The target is a DUF3006 domain-containing protein, shown here in what may be just one domain: MVSDGTYTAVVDRFEGELAVLLLEADGETVDELVLDGEELPEAGRHVDAVLTVTLVDGETQEFAYEVDQTETRSERAQRRFDSLSQRLPTDEDGSDST

The starting design is an 81-residue minibinder: SNFFKRKLTSEERKERIKKKIERLKEELRKYPENPEAIKLISVIDEVINASDLSAVDLKLLYKIAKKEFEKIMKRIRKEQQ

Backbone model:
């Protein structure tokens, strides 16, 4: 159960027409939110999309798709992985060449 | 309209994803002679141990690790032919 406020939401999956979002506060997942996928901005209707959501009295009031955060989280996760894998840079042919 | 699904604690969500990661590592351990498989296990462990990742960040790690796992498995199957 989440209080009123603004949260980061990440699209976890779709179940038919329903979207399941993970709500985050202070870097922790605090709940799952289920809603019709059509309630999301069109640009954020995909898995791993990062959105800002405002809740009032348990109802979603506003969504904003966060394109920069969506790209940054993916890139940061990849860089964290790659930095620990640095023994052999042959992967450059296969991963970010496009 | 929306509703909140049955609550899991942050720890329970992380644990579910960690089980999927553990299954990947178990498959890699079947090839202890393959240096790429052993390296992937080490990289996964180091990422997880270096910081307290959120459930979202653990899911992103899983997706990256699974992609690398599939590349390694393709190479192993090719060498076995």
């Amino acid at each position: 159960m989440v209080s009123d406020g603004t949260y980061t939401a990440v699209v976890d999956r779709f179940e038919g027409e329903l979207a399941v979002l993970l709500l985050e506060a202070d870097g922790e997942t605090v709940d799952e939110l289920v809603l019709d996928g059509e309630e999301l901005p069109e640009a954020g209707r995909h898995v791993d999309a990062v959105l800002t959501v405002t809740l009032v009295d348990g109802e979603t009031q506003e969504f904003a798709y966060e394109v920069d955060q969506t790209e940054t989280r993916s890139e940061r996760a990849q860089r964290r992985f790659d930095s620990l894998s640095q023994r052999l840079p042959t992967d450059e042919d296969g991963s970010d060449s496009t | 309209s929306n509703f909140f699904k049955r609550k899991l604690t942050s720890e329970e969500r992380k644990e579910r994803i960690k089980k999927k990661i553990e299954r990947l590592k178990e498959e890699l351990r079947k090839y202890p002679e393959n240096p790429e498989a052993i390296k992937l296990i080490s990289v996964i462990d180091e990422v997880i141990n270096a910081s307290d990742l959120s459930a979202v960040d653990l899911k992103l790690l899983y997706k990256i690790a699974k992609k690398e796992f599939e590349k390694i498995m393709k190479r192993i199957r090719k060498e076995q032919q």

The site has two parts. The binder's opening strand pairs with a target strand running through D31, E32, L33 and V34. Its second and third helices lie against a target helix bearing A77, F81 and L84, with the acidic target residues D12 and D48 nearby.

Every structure here is computed, and every outcome is a forecast about binding, never a measurement. Each round makes swaps in the template, the best design so far, and is judged against it.

Problem: What does N2Q+K14R+V56L do, changing the binder's opening loop and first and third helices?

Solution: It is expected to hurt. The longer Q2 keeps hydrogen bonds to target G58 and T60 but loses the one to T60's backbone. R14 gives up lysine's salt bridge with target E28, while L56 adds contact with target E24. Either loss could matter, and this round cannot separate them.

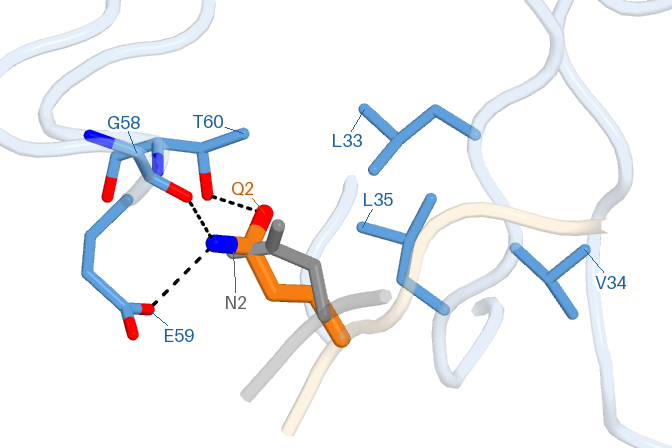
N2Q near target L33, G58 and T60, with the old side chain gray, the new one orange and target residues blue. Throughout, dashed lines are the polar contacts of just the one model drawn; a bond that most other predictions lack is treated as absent in the text.

Problem: What about F4R+K5Q+K7Q, all in the binder's strand?

Solution: Predicted binding stays about level. F4 had nestled among target V2, L33 and L55, whereas R4 only grazes the target strand. Q5 loses the salt bridge to target E15, and Q7 lets go of target D31. Binder R6 now pairs with E15, which may compensate.

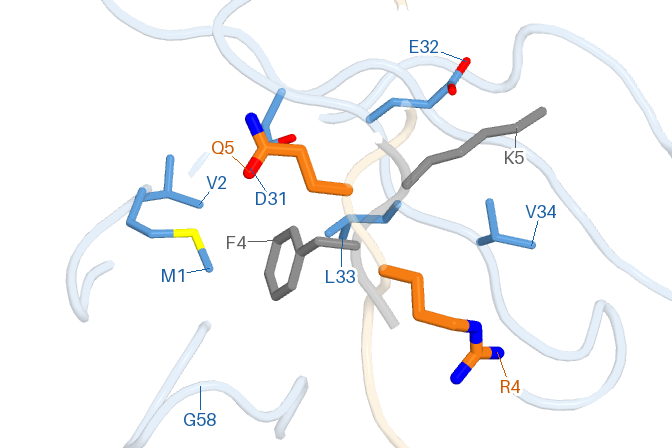
F4R and K5Q beside target V2 and D31 through V34.

Problem: How does K7S+K39E+I64L fare, with swaps in the strand and the second and third helices?

Solution: The combination is expected to hurt. The short S7 no longer reaches target D31. K39 had donated a hydrogen bond to the backbone of target S85, which a glutamate side chain cannot do, and E39 rests against target R87 and L88 instead. L64 keeps isoleucine's partners.

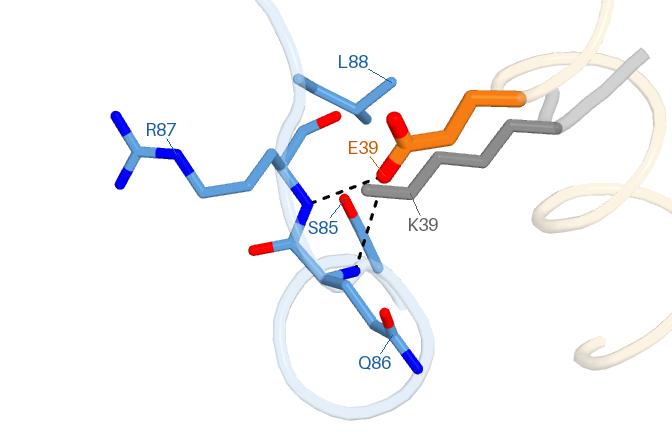
K39E with target S85 through L88.

Problem: What comes of V47I, one extra carbon in the second helix?

Solution: It is expected to help a great deal, and becomes the template. V47 lay against target R80 and L84, yet I47 only brushes target F81 and L84. Elsewhere, binder S42 meets target L88, and binder D52 is no longer close to the like-charged target E28. The helices may settle better, but the contacts do not explain so large a gain.

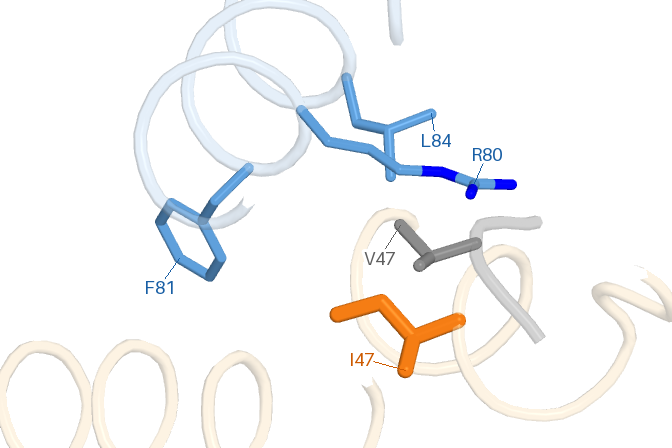
V47I near target R80, F81 and L84.

Problem: Next comes S1K+F4V+I64M, at the binder's tip, strand and third helix. Which way does it go?

Solution: Expect it to hurt badly, by the prediction. K1 gains a salt bridge with target E59, but V4 trades the ring's broad hydrophobic contact for a backbone bond to target V34. Binder N2 loses its bonds to the backbone of target G58 and T60. M64 keeps the same neighbours, so the visible disturbance is at the N-terminus.

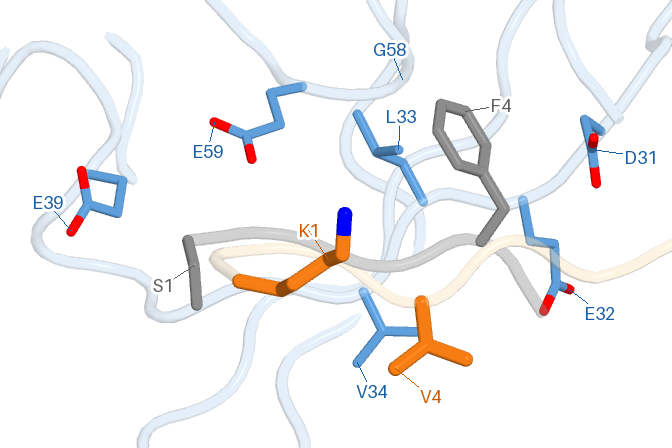
F4V and S1K with target L33, V34 and E59.

Problem: What does S10N do at the start of the first helix?

Solution: No real change is predicted. Serine and asparagine both hydrogen-bond to target E28, so either small polar side chain seems to serve.

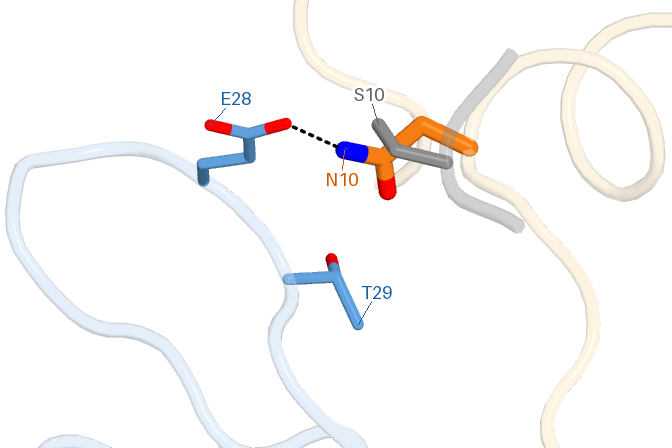
S10N beside target E28 and T29.

Problem: How about S1T+F4Y+L61Y, which puts tyrosines in the strand and third helix?

Solution: This set is expected to hurt severely. Neither T1 nor Y4 holds a steady contact, and binder N2 loses its grip on the backbone of target G58 and T60. Y61 keeps target A77 and R80 but loses F81. Both halves of the interface are disturbed, so no one swap can be blamed.

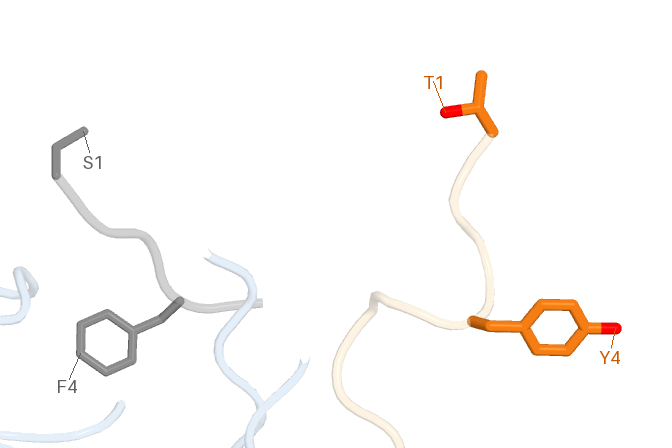
F4Y and S1T, with the old binder laid onto the new pose and no target residue close enough to draw.

Problem: What follows from I38K, a new positive charge on the second helix?

Solution: The forecast hardly moves. Isoleucine only skimmed target D91, and lysine forms a salt bridge with it. An exposed ion pair near the target's tail may be worth little, since water competes for both charges.

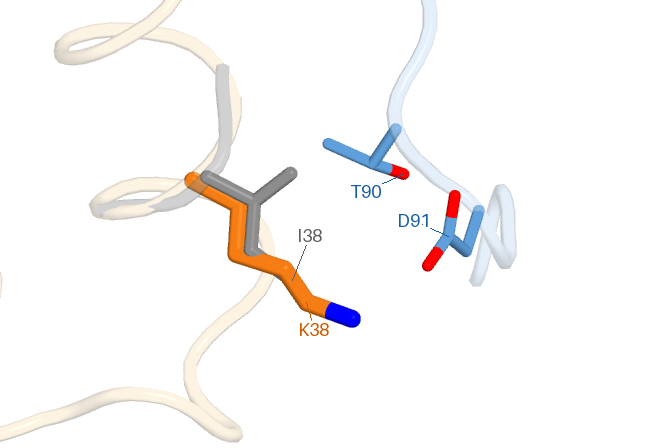
I38K with target T90 and D91.

Problem: What does the strand swap F4V do alone?

Solution: It is expected neither to help nor to hurt. F4 touched target V2, L23, L33 and L55, among others, while V4 sits against target V34. The ring therefore looks dispensable, and the earlier drop with S1K+F4V+I64M probably needed another of those swaps.

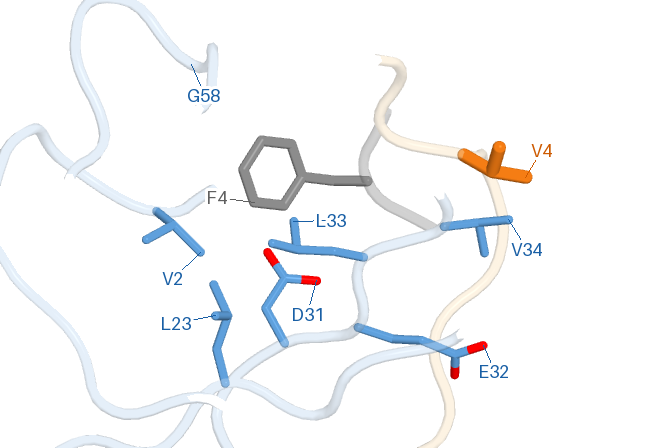
F4V among target V2, L23, L33 and V34.

Problem: And S42G, which removes a side chain from the second helix?

Solution: Modelled binding is much the same. Serine leaned on target L88 and glycine scarcely reaches it, suggesting that this small contact contributes little.

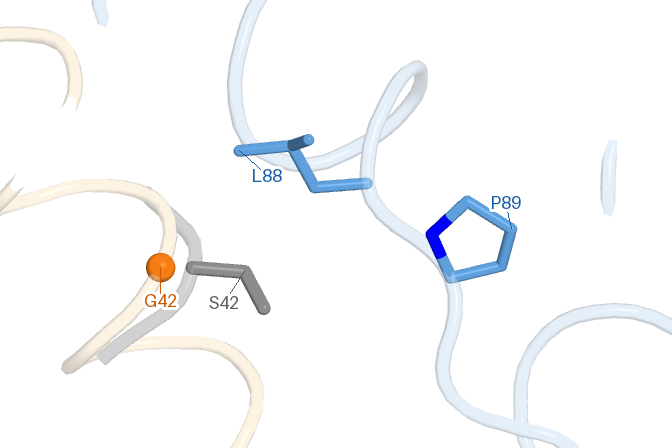
S42G near target L88 and P89.

Problem: What is the effect of K39T+E46A+I64Y, across the second and third helices?

Solution: It is expected to hurt considerably. T39 loses the hydrogen bond to target S85, and A46 keeps target L84 but loses L88. Y64 retains its neighbours and adds hydrogen bonds to target S74. Shortening the two side chains may be the cost, or the tyrosine may be too bulky.

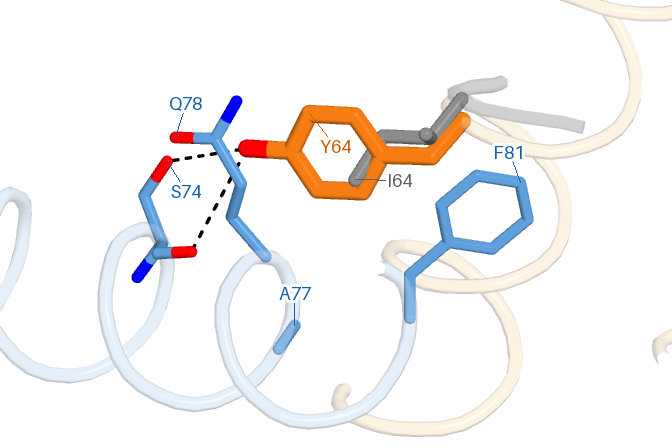
I64Y with target S74, A77, Q78 and F81.

Problem: What happens with R13D, a charge reversal in the binder's first helix?

Solution: The reversal is expected to hurt. Binder R13 lay on target L22 and formed a salt bridge with target E32, though it also sat near the target's own R13. D13 keeps none of this and hydrogen-bonds to target T29. A short acid probably suits this partly hydrophobic, largely acidic patch poorly.

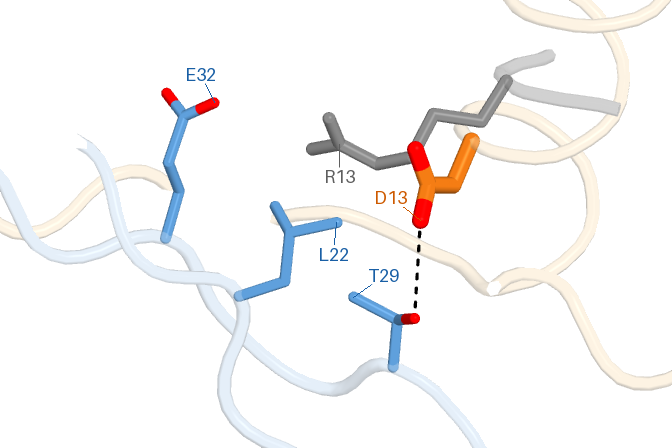
R13D with target L22, T29 and E32.

Problem: What about R13Y at the same position?

Solution: Tyrosine is expected to help, and joins the template. It also gives up the salt bridge and escapes the like charge, but it keeps contact with target L22 and hydrogen-bonds to target D12. Set beside aspartate, this suggests that covering L22 with a large side chain matters more than pairing with target E32.

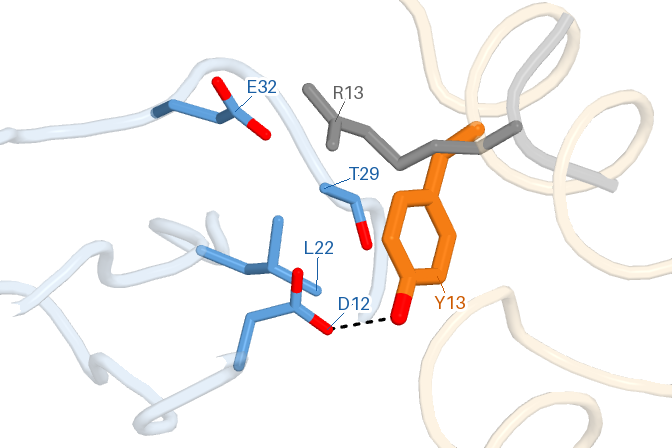
R13Y with target D12, L22, T29 and E32.

Problem: How does L8Q+S10G+K63D turn out, changing the strand's end and the first and third helices?

Solution: The trio is expected to help, and all three are carried forward. Q8 adds hydrogen bonds to the backbone of target V30, and G10 makes a backbone bond to target E28, extending the pairing between the chains. D63 turns a salt bridge with target D48 into a like-charge encounter. The new bonds plausibly outweigh that, though no swap is tested alone.

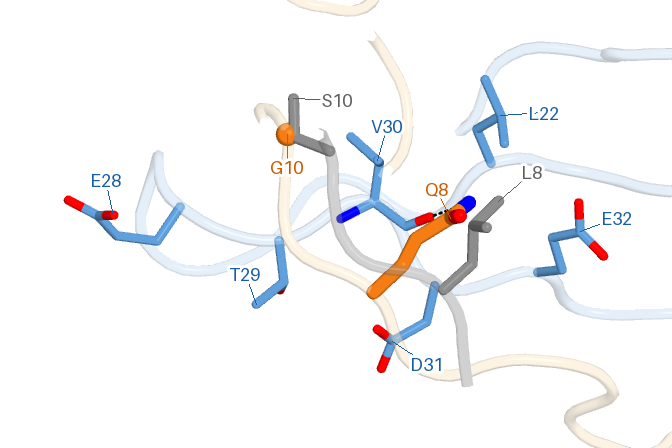
L8Q and S10G along target E28 through E32.

Problem: What does L61F do in the third helix?

Solution: It is expected to hurt. Leucine touched target A77, R80 and F81, while phenylalanine loses F81, as tyrosine did. Binder D52 also loses a salt bridge with target R80. A rigid ring seems to fit here less well than leucine.

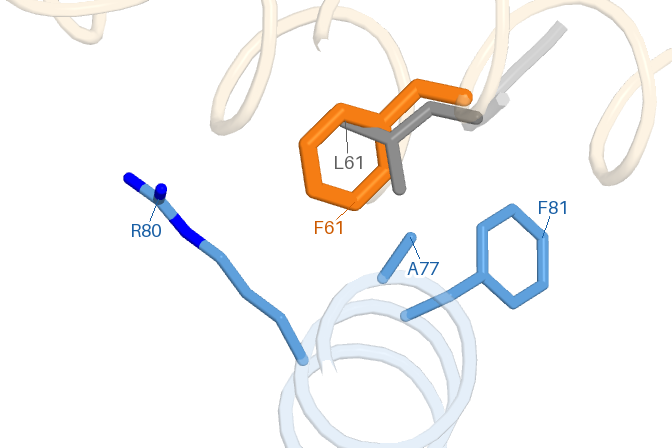
L61F against target A77, R80 and F81.

Problem: Where does N2Q+T9K+L61E lead, with two loop swaps and an acid in the third helix?

Solution: These swaps are expected to hurt. Q2 loses asparagine's hydrogen bonds to target G58 and T60, and K9, like threonine, stays on the fringe. E61 gains a salt bridge with target R80 but becomes another replacement that misses target F81.

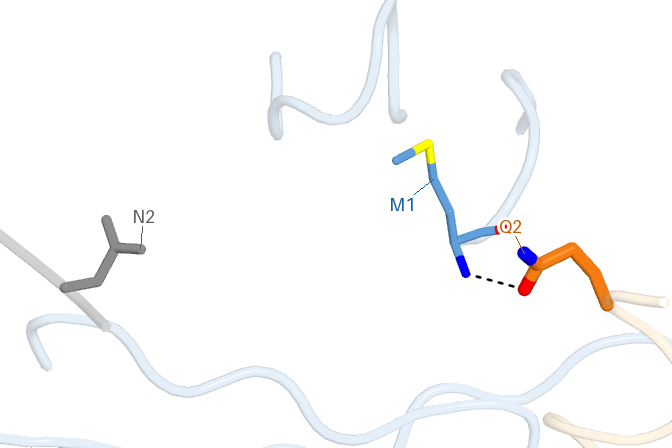
N2Q near target M1, with the old binder laid onto the new pose.

Problem: What comes of R6Y in the middle of the strand?

Solution: This one is expected to hurt. Y6 keeps the backbone bond and packing with target E32 but cannot form arginine's salt bridge. Binder R16 picks up that pairing while approaching the like-charged target R13, apparently a poor exchange.

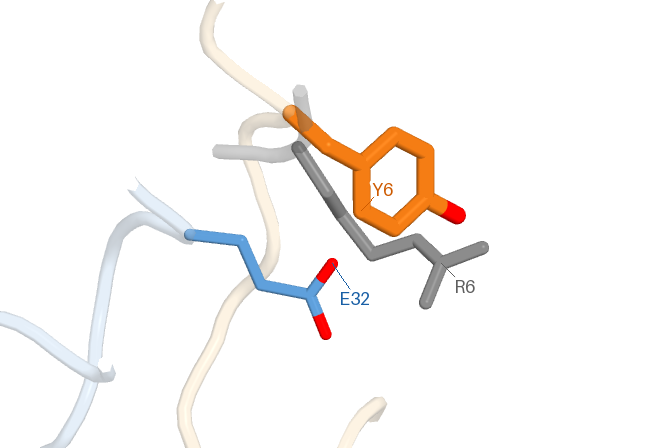
R6Y beside target E32.

Problem: How does N2V+F3L+K59R fare, in the opening loop, strand and third helix?

Solution: It is expected to hurt substantially. Valine has no polar side chain to replace N2's bonds to target G58 and T60. L3 reaches target L18 and L35, while binder F4 leaves target V2 and L23, suggesting a shifted strand. R59 keeps the salt bridges to target D12 and D48 but loses contact with target V10. The swaps' separate shares are unknown.

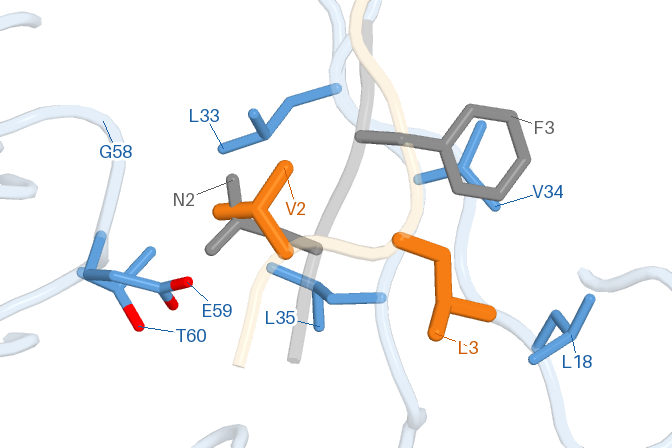
N2V and F3L with target L18, L33 through L35, G58 and T60.

Problem: What does I64L do by itself in the third helix?

Solution: Predicted binding is essentially unchanged. Both isomers lie against target A77, Q78 and F81. That points toward the other swaps in K7S+K39E+I64L, although the template has changed since then.

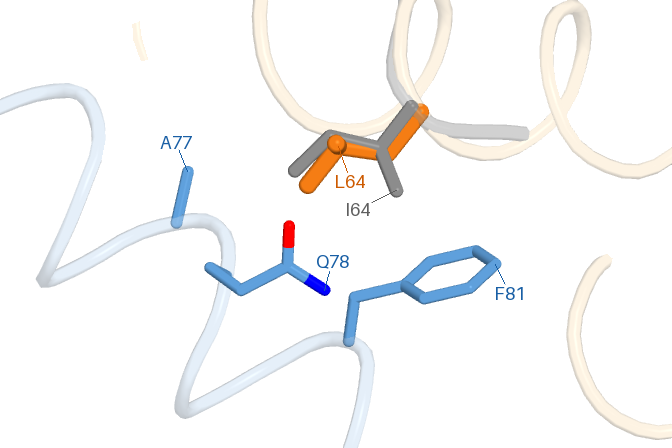
I64L against target A77, Q78 and F81.

The best design carries L8Q+S10G+R13Y+V47I+K63D. It is predicted to bind far better than the start, with a confidently modelled interface: SNFFKRKQTGEEYKERIKKKIERLKEELRKYPENPEAIKLISVIDEIINASDLSAVDLKLLYDIAKKEFEKIMKRIRKEQQ

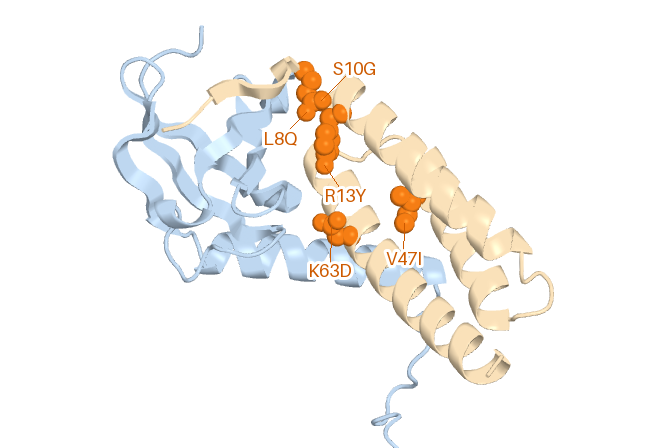
The whole final complex, with the target pale blue, the binder pale orange and side chains that differ from the start as orange spheres.

What does this target want? The predictions favor a binder strand with extended backbone pairing along target E28 to V34, with Q8 and G10 at one end. They favor arginine at binder position 6 for target E32, and tyrosine at 13 to cover target L22 and bond to target D12. Binder position 4 tolerates valine. N2 looks worth keeping, although its replacements, all unfavorable, always came with other swaps.

Against the target helix, the predictions favor aliphatic side chains around F81: isoleucine at binder position 47, leucine at 61, and either at 64, supported by L40 and V43. Binder K39 bonds to target S85 and binder K59 pairs with target D12 and D48, though neither is tested alone.

The changes to avoid, on these forecasts, are aspartate at binder position 13, tyrosine at 6, and a ring or acid at 61 that loses target F81. A new salt bridge at the edge of the site is not expected to buy much.